# A helical minibinder against HapK

The starting design is an 89-residue minibinder that lays its second and third helices against the REDY-like protein HapK from Pontixanthobacter.

Target sequence: MAALIIKYQLADGVTRDQFEDWVKTKDQPAMRSLSRVESFETYRVSGLLIGEGQPSVAYVEMFDIPDLDGFTGEDMPGELVQGVMGEFMGLVKDPEFLIAEKV

Starting design: SKEEEEEQERLVRELKELIEEMKELMEEYPGNKLVVYQIKFLLYFGEFLLEEIEEAEREGMTRAERRKFINQLRYFIRQMIKLIEALEQ

Structure prediction before any mutation:
């Protein structure tokens, strides 16, 4: 079972309220409308459970995408995903995109 | 500024070159699904960024947009170079 995990900070000048409003009104509705996306959740990182200092990322989001071949071949090049990705890349800094398997 | 315009033009040329290199690399690893996913991701969003830049230039690019595009160009260039280096090990 494939998952897409994205970890990131917010771009300079982007507030948590601004970003989270976009997540709720644009990102989640759009991504959740795709039949290949079985679930999509965005987590604001509150802090380190163990250790000193600040967390390395501000947010983590997780997609459950069992058909990753179909998603990468058909959804990613589509206008909906391209448009949302373009907005996302303007709101975040240093994103790391991870492909994972549920064990 | 003129310096930012020149920097963007340099980065656009570099990204275009890397996109072509990525297309060639994908054909060398057709059975490696992870590599194919990584390359497709970078290609689709790198090419989309170039389209956005071209449209913004036609409509009159603001200074804020130019800075945003420069940062995004640097991001994708960095990720493409990292993947190439990882595959050449």
């Amino acid at each position: 079972m494939a998952a897409l995990i994205i970890k990131y900070q917010l771009a300079d000048g982007v507030t948590r309220d601004q970003f989270e409003d976009w997540v709720k009104t644009k990102d989640q509705p759009a991504m959740r409308s795709l039949s290949r996306v079985e679930s999509f959740e965005t987590y604001r990182v509150s802090g380190l459970l163990i250790g000193e200092g600040q967390p390395s990322v501000a947010y983590v989001e997780m997609f459950d995408i069992p058909d990753l071949d179909g998603f990468t071949g058909e959804d990613m090049p589509g206008e909906l995903v391209q448009g949302v990705m373009g907005e996302f890349m303007g709101l975040v800094k240093d994103p790391e995109f991870l492909i994972a398997e549920k064990v | 500024s003129k310096e930012e315009e020149e920097e963007q033009e340099r980065l656009v040329r570099e990204l275009k070159e890397l996109i072509e290199e990525m297309k060639e690399l994908m054909e060398e690893y057709p059975g490696n699904k992870l590599v194919v996913y990584q390359i497709k991701f970078l290609l689709y969003f790198g090419e989309f960024l170039l389209e956005e830049i071209e449209e913004a230039e036609r409509e009159g690019m603001t200074r804020a947009e130019r800075r945003k595009f420069i940062n995004q160009l640097r991001y994708f260039i960095r990720q493409m170079i990292k993947l190439i280096e990882a595959l050449e090990q």

Binder helix 2 presents Tyr37, Phe41, Tyr44, Phe45 and Phe48 to a largely nonpolar target surface that includes Met76, Met85, Phe97 and Ile99. From binder helix 3, Gln72, Tyr75 and Phe76 gather around the target's Met89. All structures and binding effects here are computed estimates that only experiments could confirm.

## Trial 1: Glu57 to Lys

Changing Glu57 to Lys leaves predicted affinity about the same. Neither side chain at this helix 2 position keeps contact with the target, which probably explains why reversing the charge matters so little. Glu57 stays.

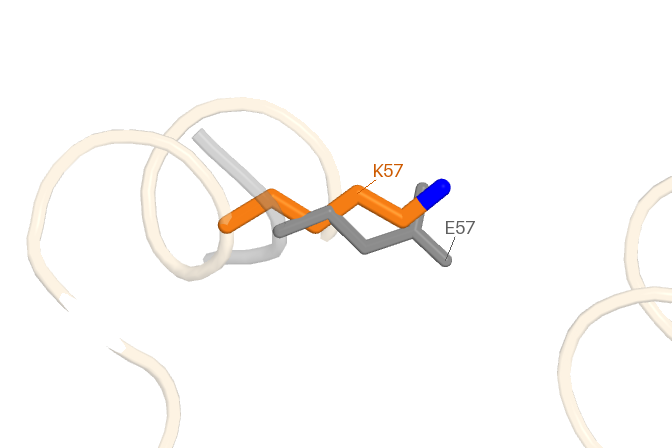
Glu57 to Lys, with the old side chain gray and the new one orange; target residues, blue in the close-ups, are too distant to appear here. Throughout, dashed lines are the polar contacts of just the one model drawn; the text follows the consensus of the predictions, so the two can differ.

## Trial 2: Phe45 to Met

With Phe45 changed to Met, the modelled interaction gets weaker. The ring lies against target Met76, Val81, Gln82 and Met85, whereas methionine keeps only Met85 and reaches toward Met89. A slim, flexible chain seems to cover this patch less well, so Phe45 stays.

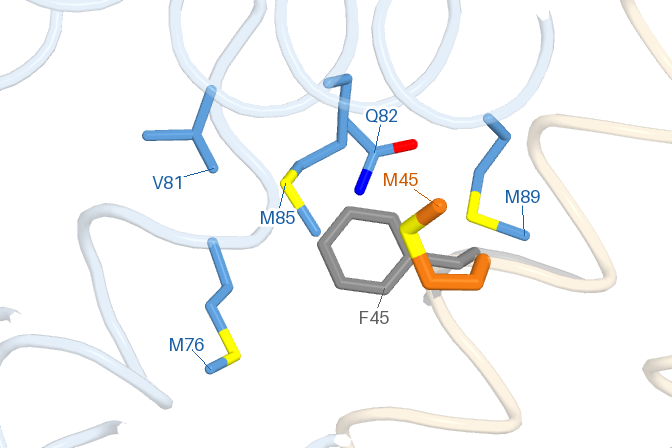
Phe45 to Met, with target Met76, Val81, Gln82, Met85 and Met89.

## Trial 3: Tyr44 to Val, Lys68 to Gln, Tyr75 to Met, Phe76 to Tyr

These changes are predicted to destabilize the complex severely, leaving no reliable binding arrangement. Originally, Tyr44 covers target Met76 and Pro77, Lys68 meets Gly90, and Tyr75 and Phe76 touch Met89. Losing the rings at 44 and 75 is a plausible cause, but the effects cannot be separated. None is kept.

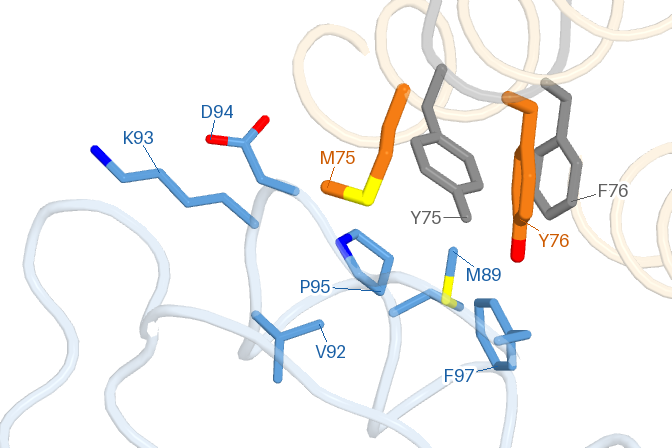
Tyr75 to Met and Phe76 to Tyr, near target Met89, Pro95 and Phe97.

## Trial 4: Tyr37 to Asn, Phe45 to Gly, Phe48 to Tyr, Tyr75 to Leu

This variant underperforms badly in silico and is discarded. Its placement is too uncertain to read contacts from. It removes rings spread along the interface, from Tyr37 beside target Leu68 to Tyr75 beside target Pro95, and glycine also tends to loosen helices. No single change can be blamed.

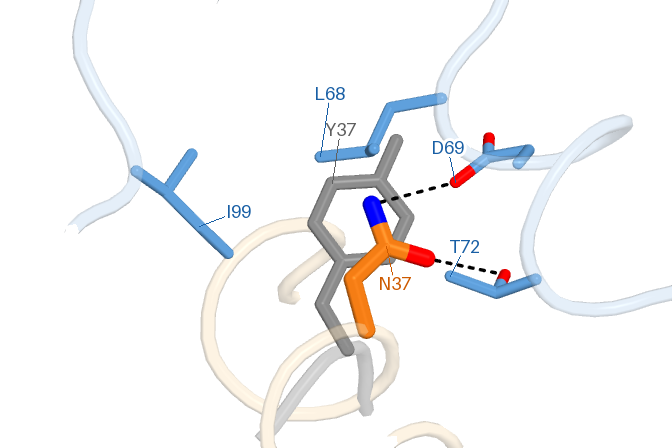
Tyr37 to Asn, with target Leu68, Asp69, Thr72 and Ile99.

## Trial 5: Tyr44 to Trp

Tyr44 to Trp is expected to reduce affinity sharply, and the binder no longer docks convincingly. Tyrosine rests against target Met76 and Pro77 at the start of a loop. Tryptophan is also aromatic, but its larger ring system may not fit there. Tyr44 stays.

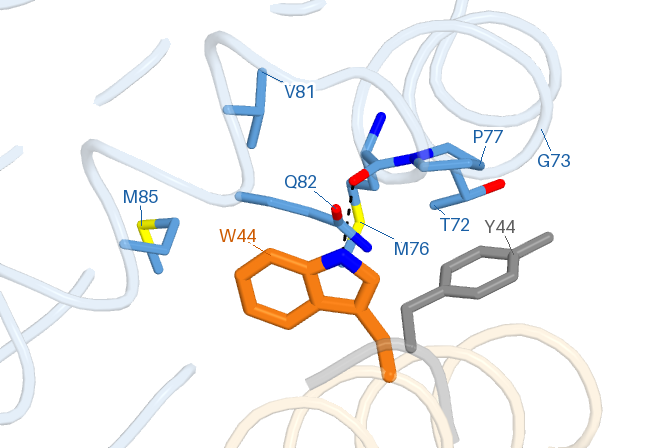
Tyr44 to Trp, among target residues including Met76, Pro77 and Gln82.

## Trial 6: Tyr75 to Met

For Tyr75 to Met alone, the predicted effect is strongly negative, with no dependable docked structure. Tyrosine contacts target Met89 and Pro95 and hydrogen-bonds to the Pro95 backbone. Methionine offers neither a flat face nor a hydrogen-bond donor, and either could matter. The change is rejected.

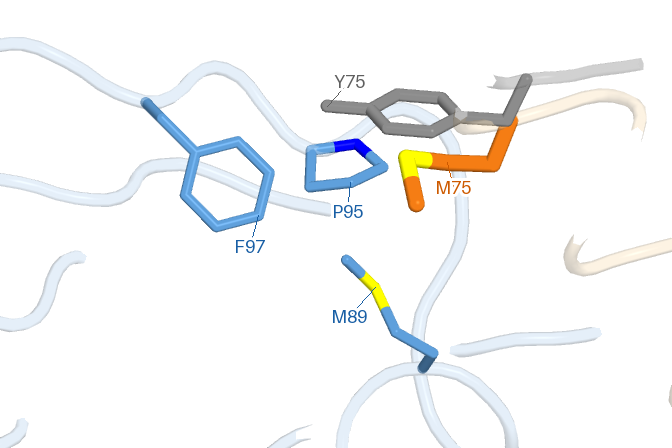
Tyr75 to Met, with target Met89, Pro95 and Phe97.

## Trial 7: Lys40 to Arg

Lys40 to Arg, on helix 2, is expected to enhance affinity. Lysine only grazes target Thr72. Arginine forms a salt bridge with target Asp69, hydrogen-bonds to its backbone and to Thr72, and lies against Thr72 and Gly73. The charge is unchanged, so the gain likely comes from the guanidinium group's reach and multiple donors.

Nearby, binder Tyr37 shifts its hydrogen bond to the Asp69 backbone, and the backbone of binder Tyr44 gains one to target Gln82. This becomes the best design so far.

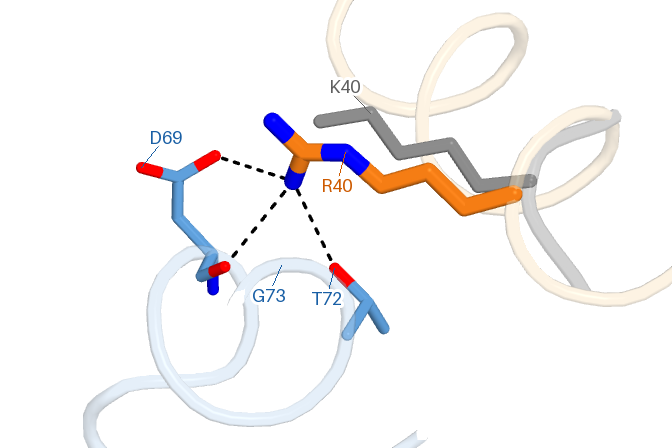
Lys40 to Arg, with target Asp69, Thr72 and Gly73.

## Trial 8: Tyr37 to Arg, Arg40 to Lys, Phe45 to His, Tyr75 to Trp

Together, these changes weaken the modelled interaction and are dropped. Arg37 gains a salt bridge to target Asp69 but loses Ile99, Lys40 gives up arginine's polar bonds, and His45 loses target Met76 and Val81. Trp75 keeps tyrosine's contacts. The losses along helix 2 may outweigh the new salt bridge, though only the combination is tested.

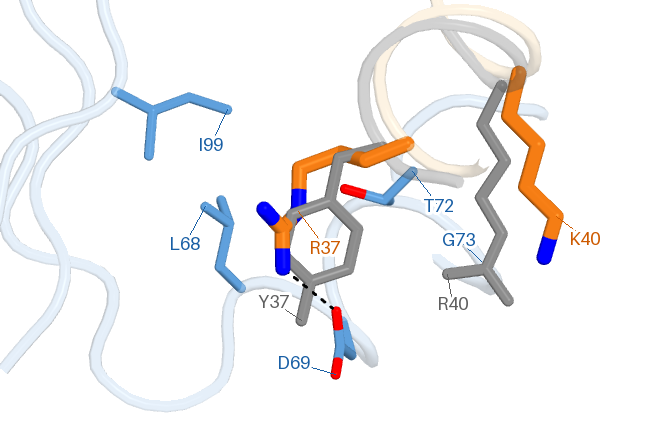
Tyr37 to Arg and Arg40 to Lys, near target Leu68, Asp69, Thr72 and Ile99.

## Trial 9: Phe41 to Ile

Phe41 to Ile is predicted to destabilize the complex greatly, and no trustworthy binding mode emerges. Phenylalanine sits among target Met76, Met85 and Phe97. Isoleucine is hydrophobic too, but shorter and branched near the backbone, so it probably cannot fill that space. Phe41 stays.

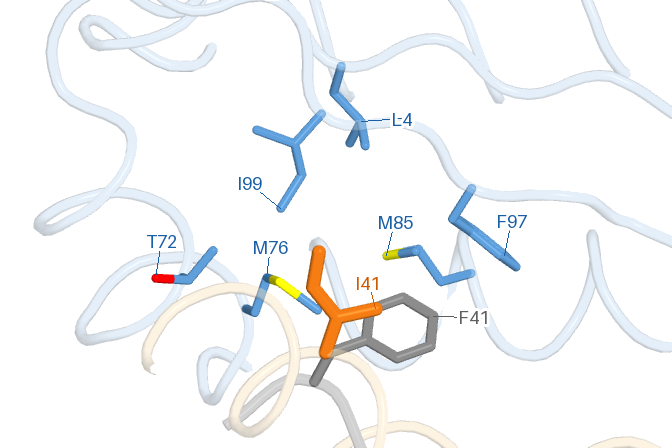
Phe41 to Ile, among target residues including Met76, Met85 and Phe97.

## Trial 10: Phe48 to Leu, Glu52 to Ala

This pair underperforms the best design so far in silico. Phe48 now touches target Gln82 and Gly86, but leucine reaches only Gln82, and Ala52 loses glutamate's faint contact with Gly86. Binder Phe41 also loses target Met85, and Tyr44 its backbone hydrogen bond, suggesting that the helix sits less snugly. Neither change is kept.

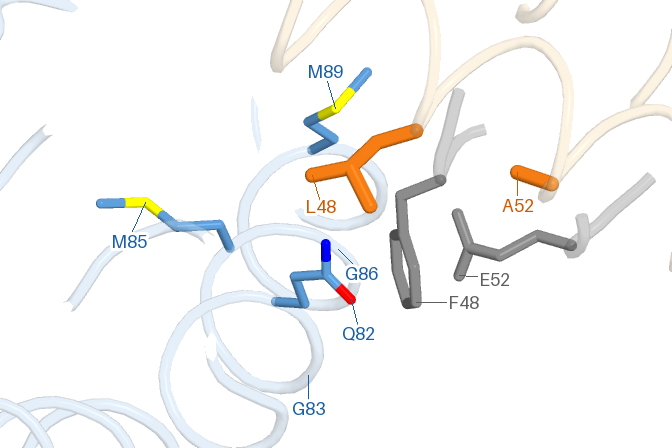
Phe48 to Leu and Glu52 to Ala, near target Gln82, Gly83 and Gly86.

## Trial 11: Phe41 to Val, Tyr44 to Trp

The predicted effect of this pair is heavily negative, with no credible docking. Both original rings touch target Met76. Valine is smaller still than the isoleucine tried at 41, and Trp44 has already fared poorly alone, so shrinking one neighbour apparently does not compensate for enlarging the other. Both are dropped.

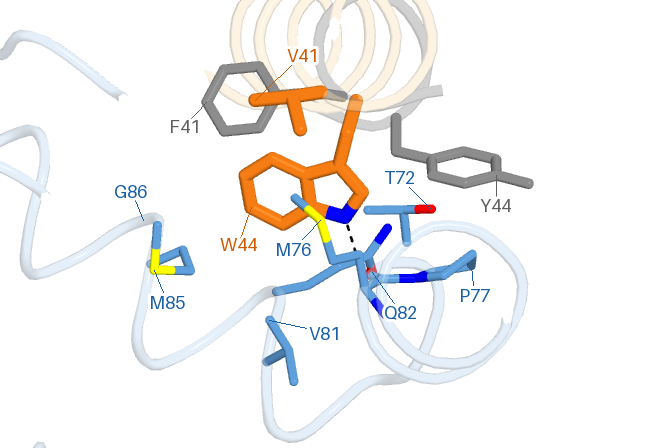
Phe41 to Val and Tyr44 to Trp, near target Met76, Pro77 and Met85.

## Trial 12: Tyr37 to Lys, Phe45 to Glu, Gln72 to Tyr, Tyr75 to Leu

This set is expected to reduce affinity drastically, and the binder's position becomes uncertain. Charges replace rings that covered target Leu68, Ile99, Val81 and Met85, and burying charge is generally costly. The side chains that hydrogen-bond to the target's Met89 and Pro95 backbones are replaced too. Any of these could contribute, and none carries forward.

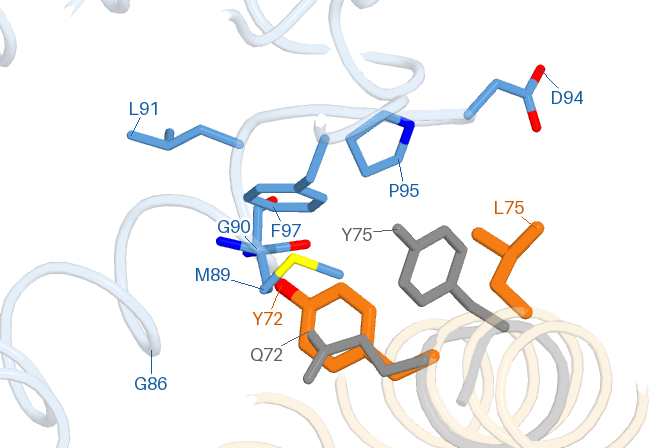
Gln72 to Tyr and Tyr75 to Leu, laid onto the earlier design's pose near target Met89, Gly90 and Pro95.

## Trial 13: Tyr37 to Asn

With Tyr37 to Asn by itself, the modelled interaction gets much weaker and has no well-defined geometry. Tyrosine spans target Leu68, Asp69, Thr72 and Ile99 while hydrogen-bonding to the Asp69 backbone. Asparagine can donate hydrogen bonds but is probably too short and polar to cover this surface. Tyr37 stays.

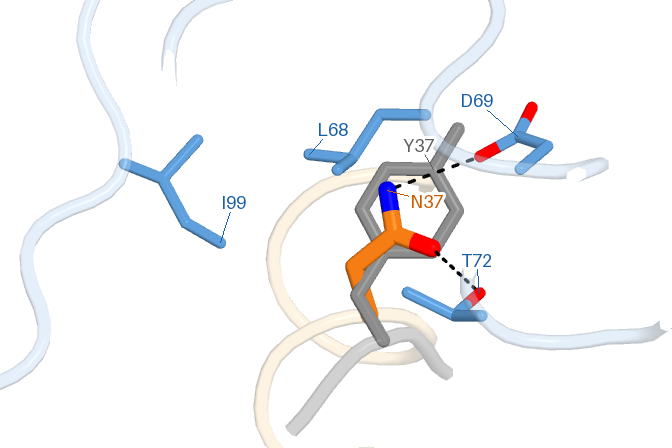
Tyr37 to Asn, with target Leu68, Asp69, Thr72 and Ile99.

## Trial 14: Tyr44 to Arg

Tyr44 to Arg falls far behind in silico and is rejected. Arginine still touches target Met76 and Pro77, but the hydrogen bond to Gln82 disappears. Binder Tyr37 loses target Thr72 and its hydrogen bond to Asp69, while binder Phe45 trades target Gln82 for Met89 and Phe97. Together with the Trp result, this suggests that tyrosine's particular shape helps seat helix 2.

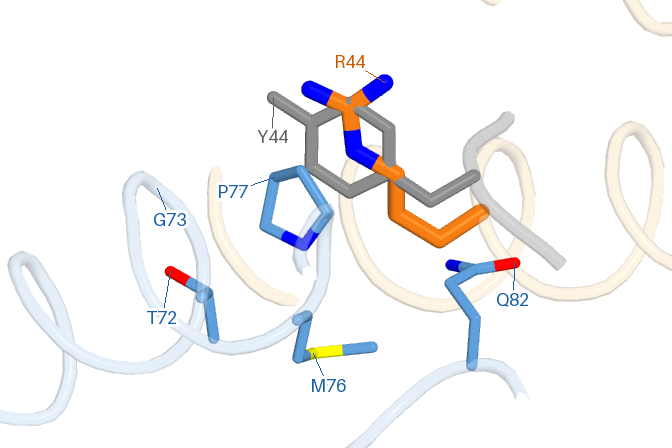
Tyr44 to Arg, near target Met76, Pro77 and Gln82.

## Trial 15: Tyr75 to Trp

On its own, Tyr75 to Trp is predicted to stabilize the complex. Both residues touch target Met89, Pro95 and Phe97 and hydrogen-bond to the Pro95 backbone, while binder Gln72 loses its hydrogen bond to Met89. These contacts do not explain the gain, though the broader ring may cover the same patch more fully. Trp75 joins the best design so far, showing that a group like that of trial 8 can mask a useful change.

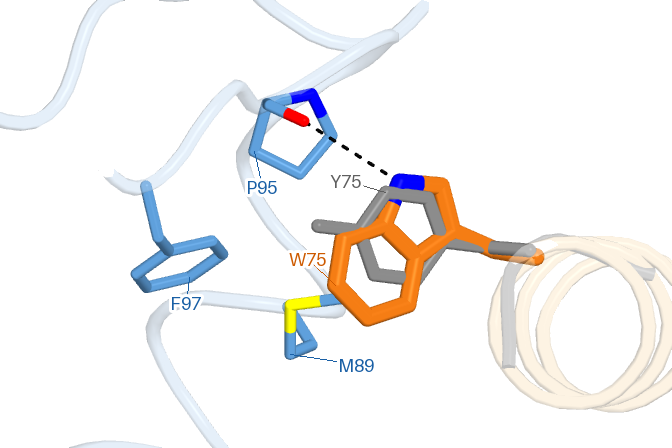
Tyr75 to Trp, with target Met89, Pro95 and Phe97.

## Trial 16: Phe48 to Tyr, Asn71 to Arg

The predicted effect of these changes is positive. In the best design so far, Phe48 touches only target Gln82, and tyrosine adds Gly86. On helix 3, Asn71 has no lasting contact, whereas arginine reaches the target's Met89 and Gly90 backbones. Carbonyls exposed near a helix end are natural partners for arginine. Both changes carry forward, with their separate contributions unknown.

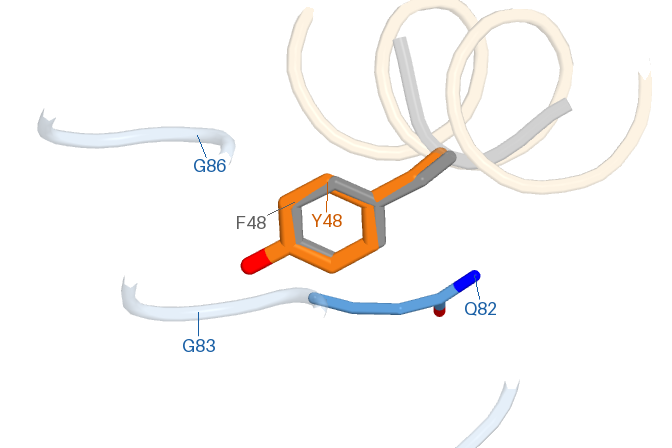
Phe48 to Tyr, with target Gln82, Gly83 and Gly86.

## Trial 17: Leu34 to Val, Phe76 to Ile

Here the modelled interaction becomes far weaker. Val34 just brushes target Ile99, as Leu34 does by now, and Ile76 loses phenylalanine's marginal contact with target Met89. Such small differences hardly explain the drop. Binder Phe45 loses target Met76 and Val81, however, so these branched residues may disturb the binder's own helices. Neither is kept.

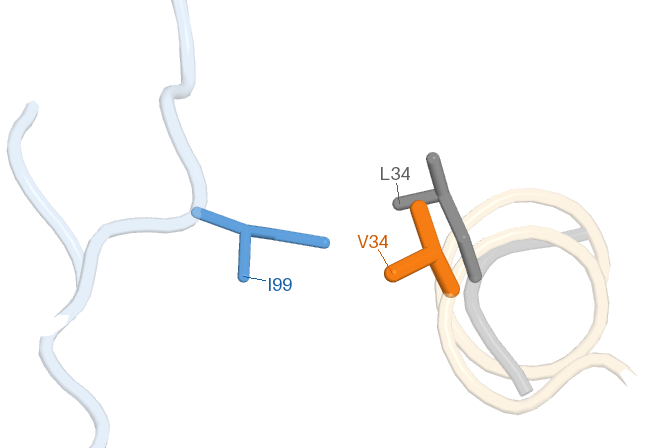
Leu34 to Val, beside target Ile99.

## Trial 18: Glu21 to Arg, Gln38 to Ala, Glu54 to Asp, Lys68 to Ser

This combination outperforms the best design so far in silico and is kept. Binder positions 21, 38 and 54 have no persistent target contact before or after. Ser68 has less contact with target Gly90 than lysine did, while binder Arg71 gains contact with target Lys93. The shorter serine might give arginine room, but the cause remains unresolved.

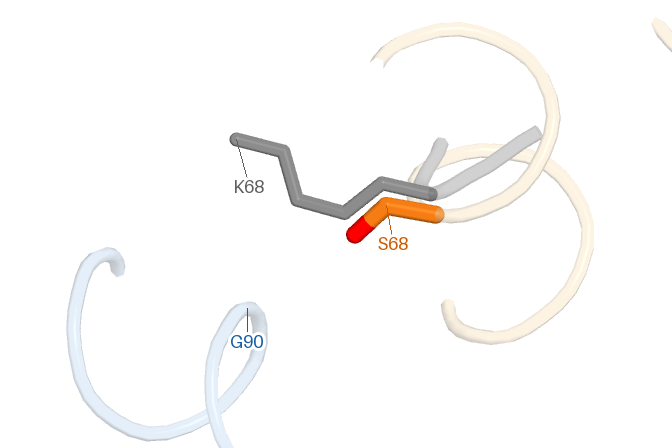
Lys68 to Ser, beside target Gly90.

## The final design and what HapK wants

The best design overall comes from trial 18. It carries Arg21, Ala38, Arg40, Tyr48, Asp54, Ser68, Arg71 and Trp75, and is predicted to bind far better than the start, with a confidently modelled interface.

Final design: SKEEEEEQERLVRELKELIERMKELMEEYPGNKLVVYAIRFLLYFGEYLLEEIDEAEREGMTRAERRSFIRQLRWFIRQMIKLIEALEQ

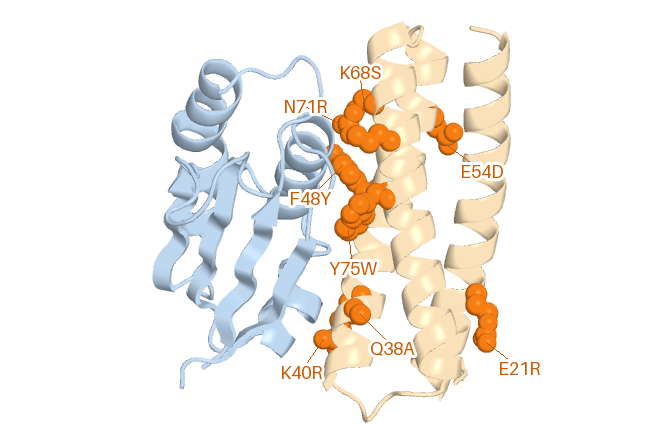
The final complex, with the target pale blue, the binder pale orange and side chains that differ from the start as orange spheres.

The predictions favor a row of aromatic side chains on binder helix 2: Tyr37 across target Leu68 and Ile99, Phe41 among Met76, Met85 and Phe97, Tyr44 against Met76 and Pro77, and Phe45 over Val81 and Met85. On helix 3, position 75 prefers a large ring that can hydrogen-bond to the target's Pro95 backbone, with Trp ahead of Tyr.

At the edges, they favor long hydrogen-bond donors. Arg40 engages target Asp69 and Thr72, and Arg71 reaches the target backbone at Met89, Gly90 and Val92. The evidence for Arg71 and for Tyr48, which lies over target Gln82, Gly83 and Gly86, comes from changing them together.

They disfavor trading the central rings for aliphatic, small polar or charged residues, enlarging Tyr44 to Trp, and pairing Val34 with Ile76. Across this surface, hydrophobicity alone appears insufficient, and each side chain also needs a shape that suits its site.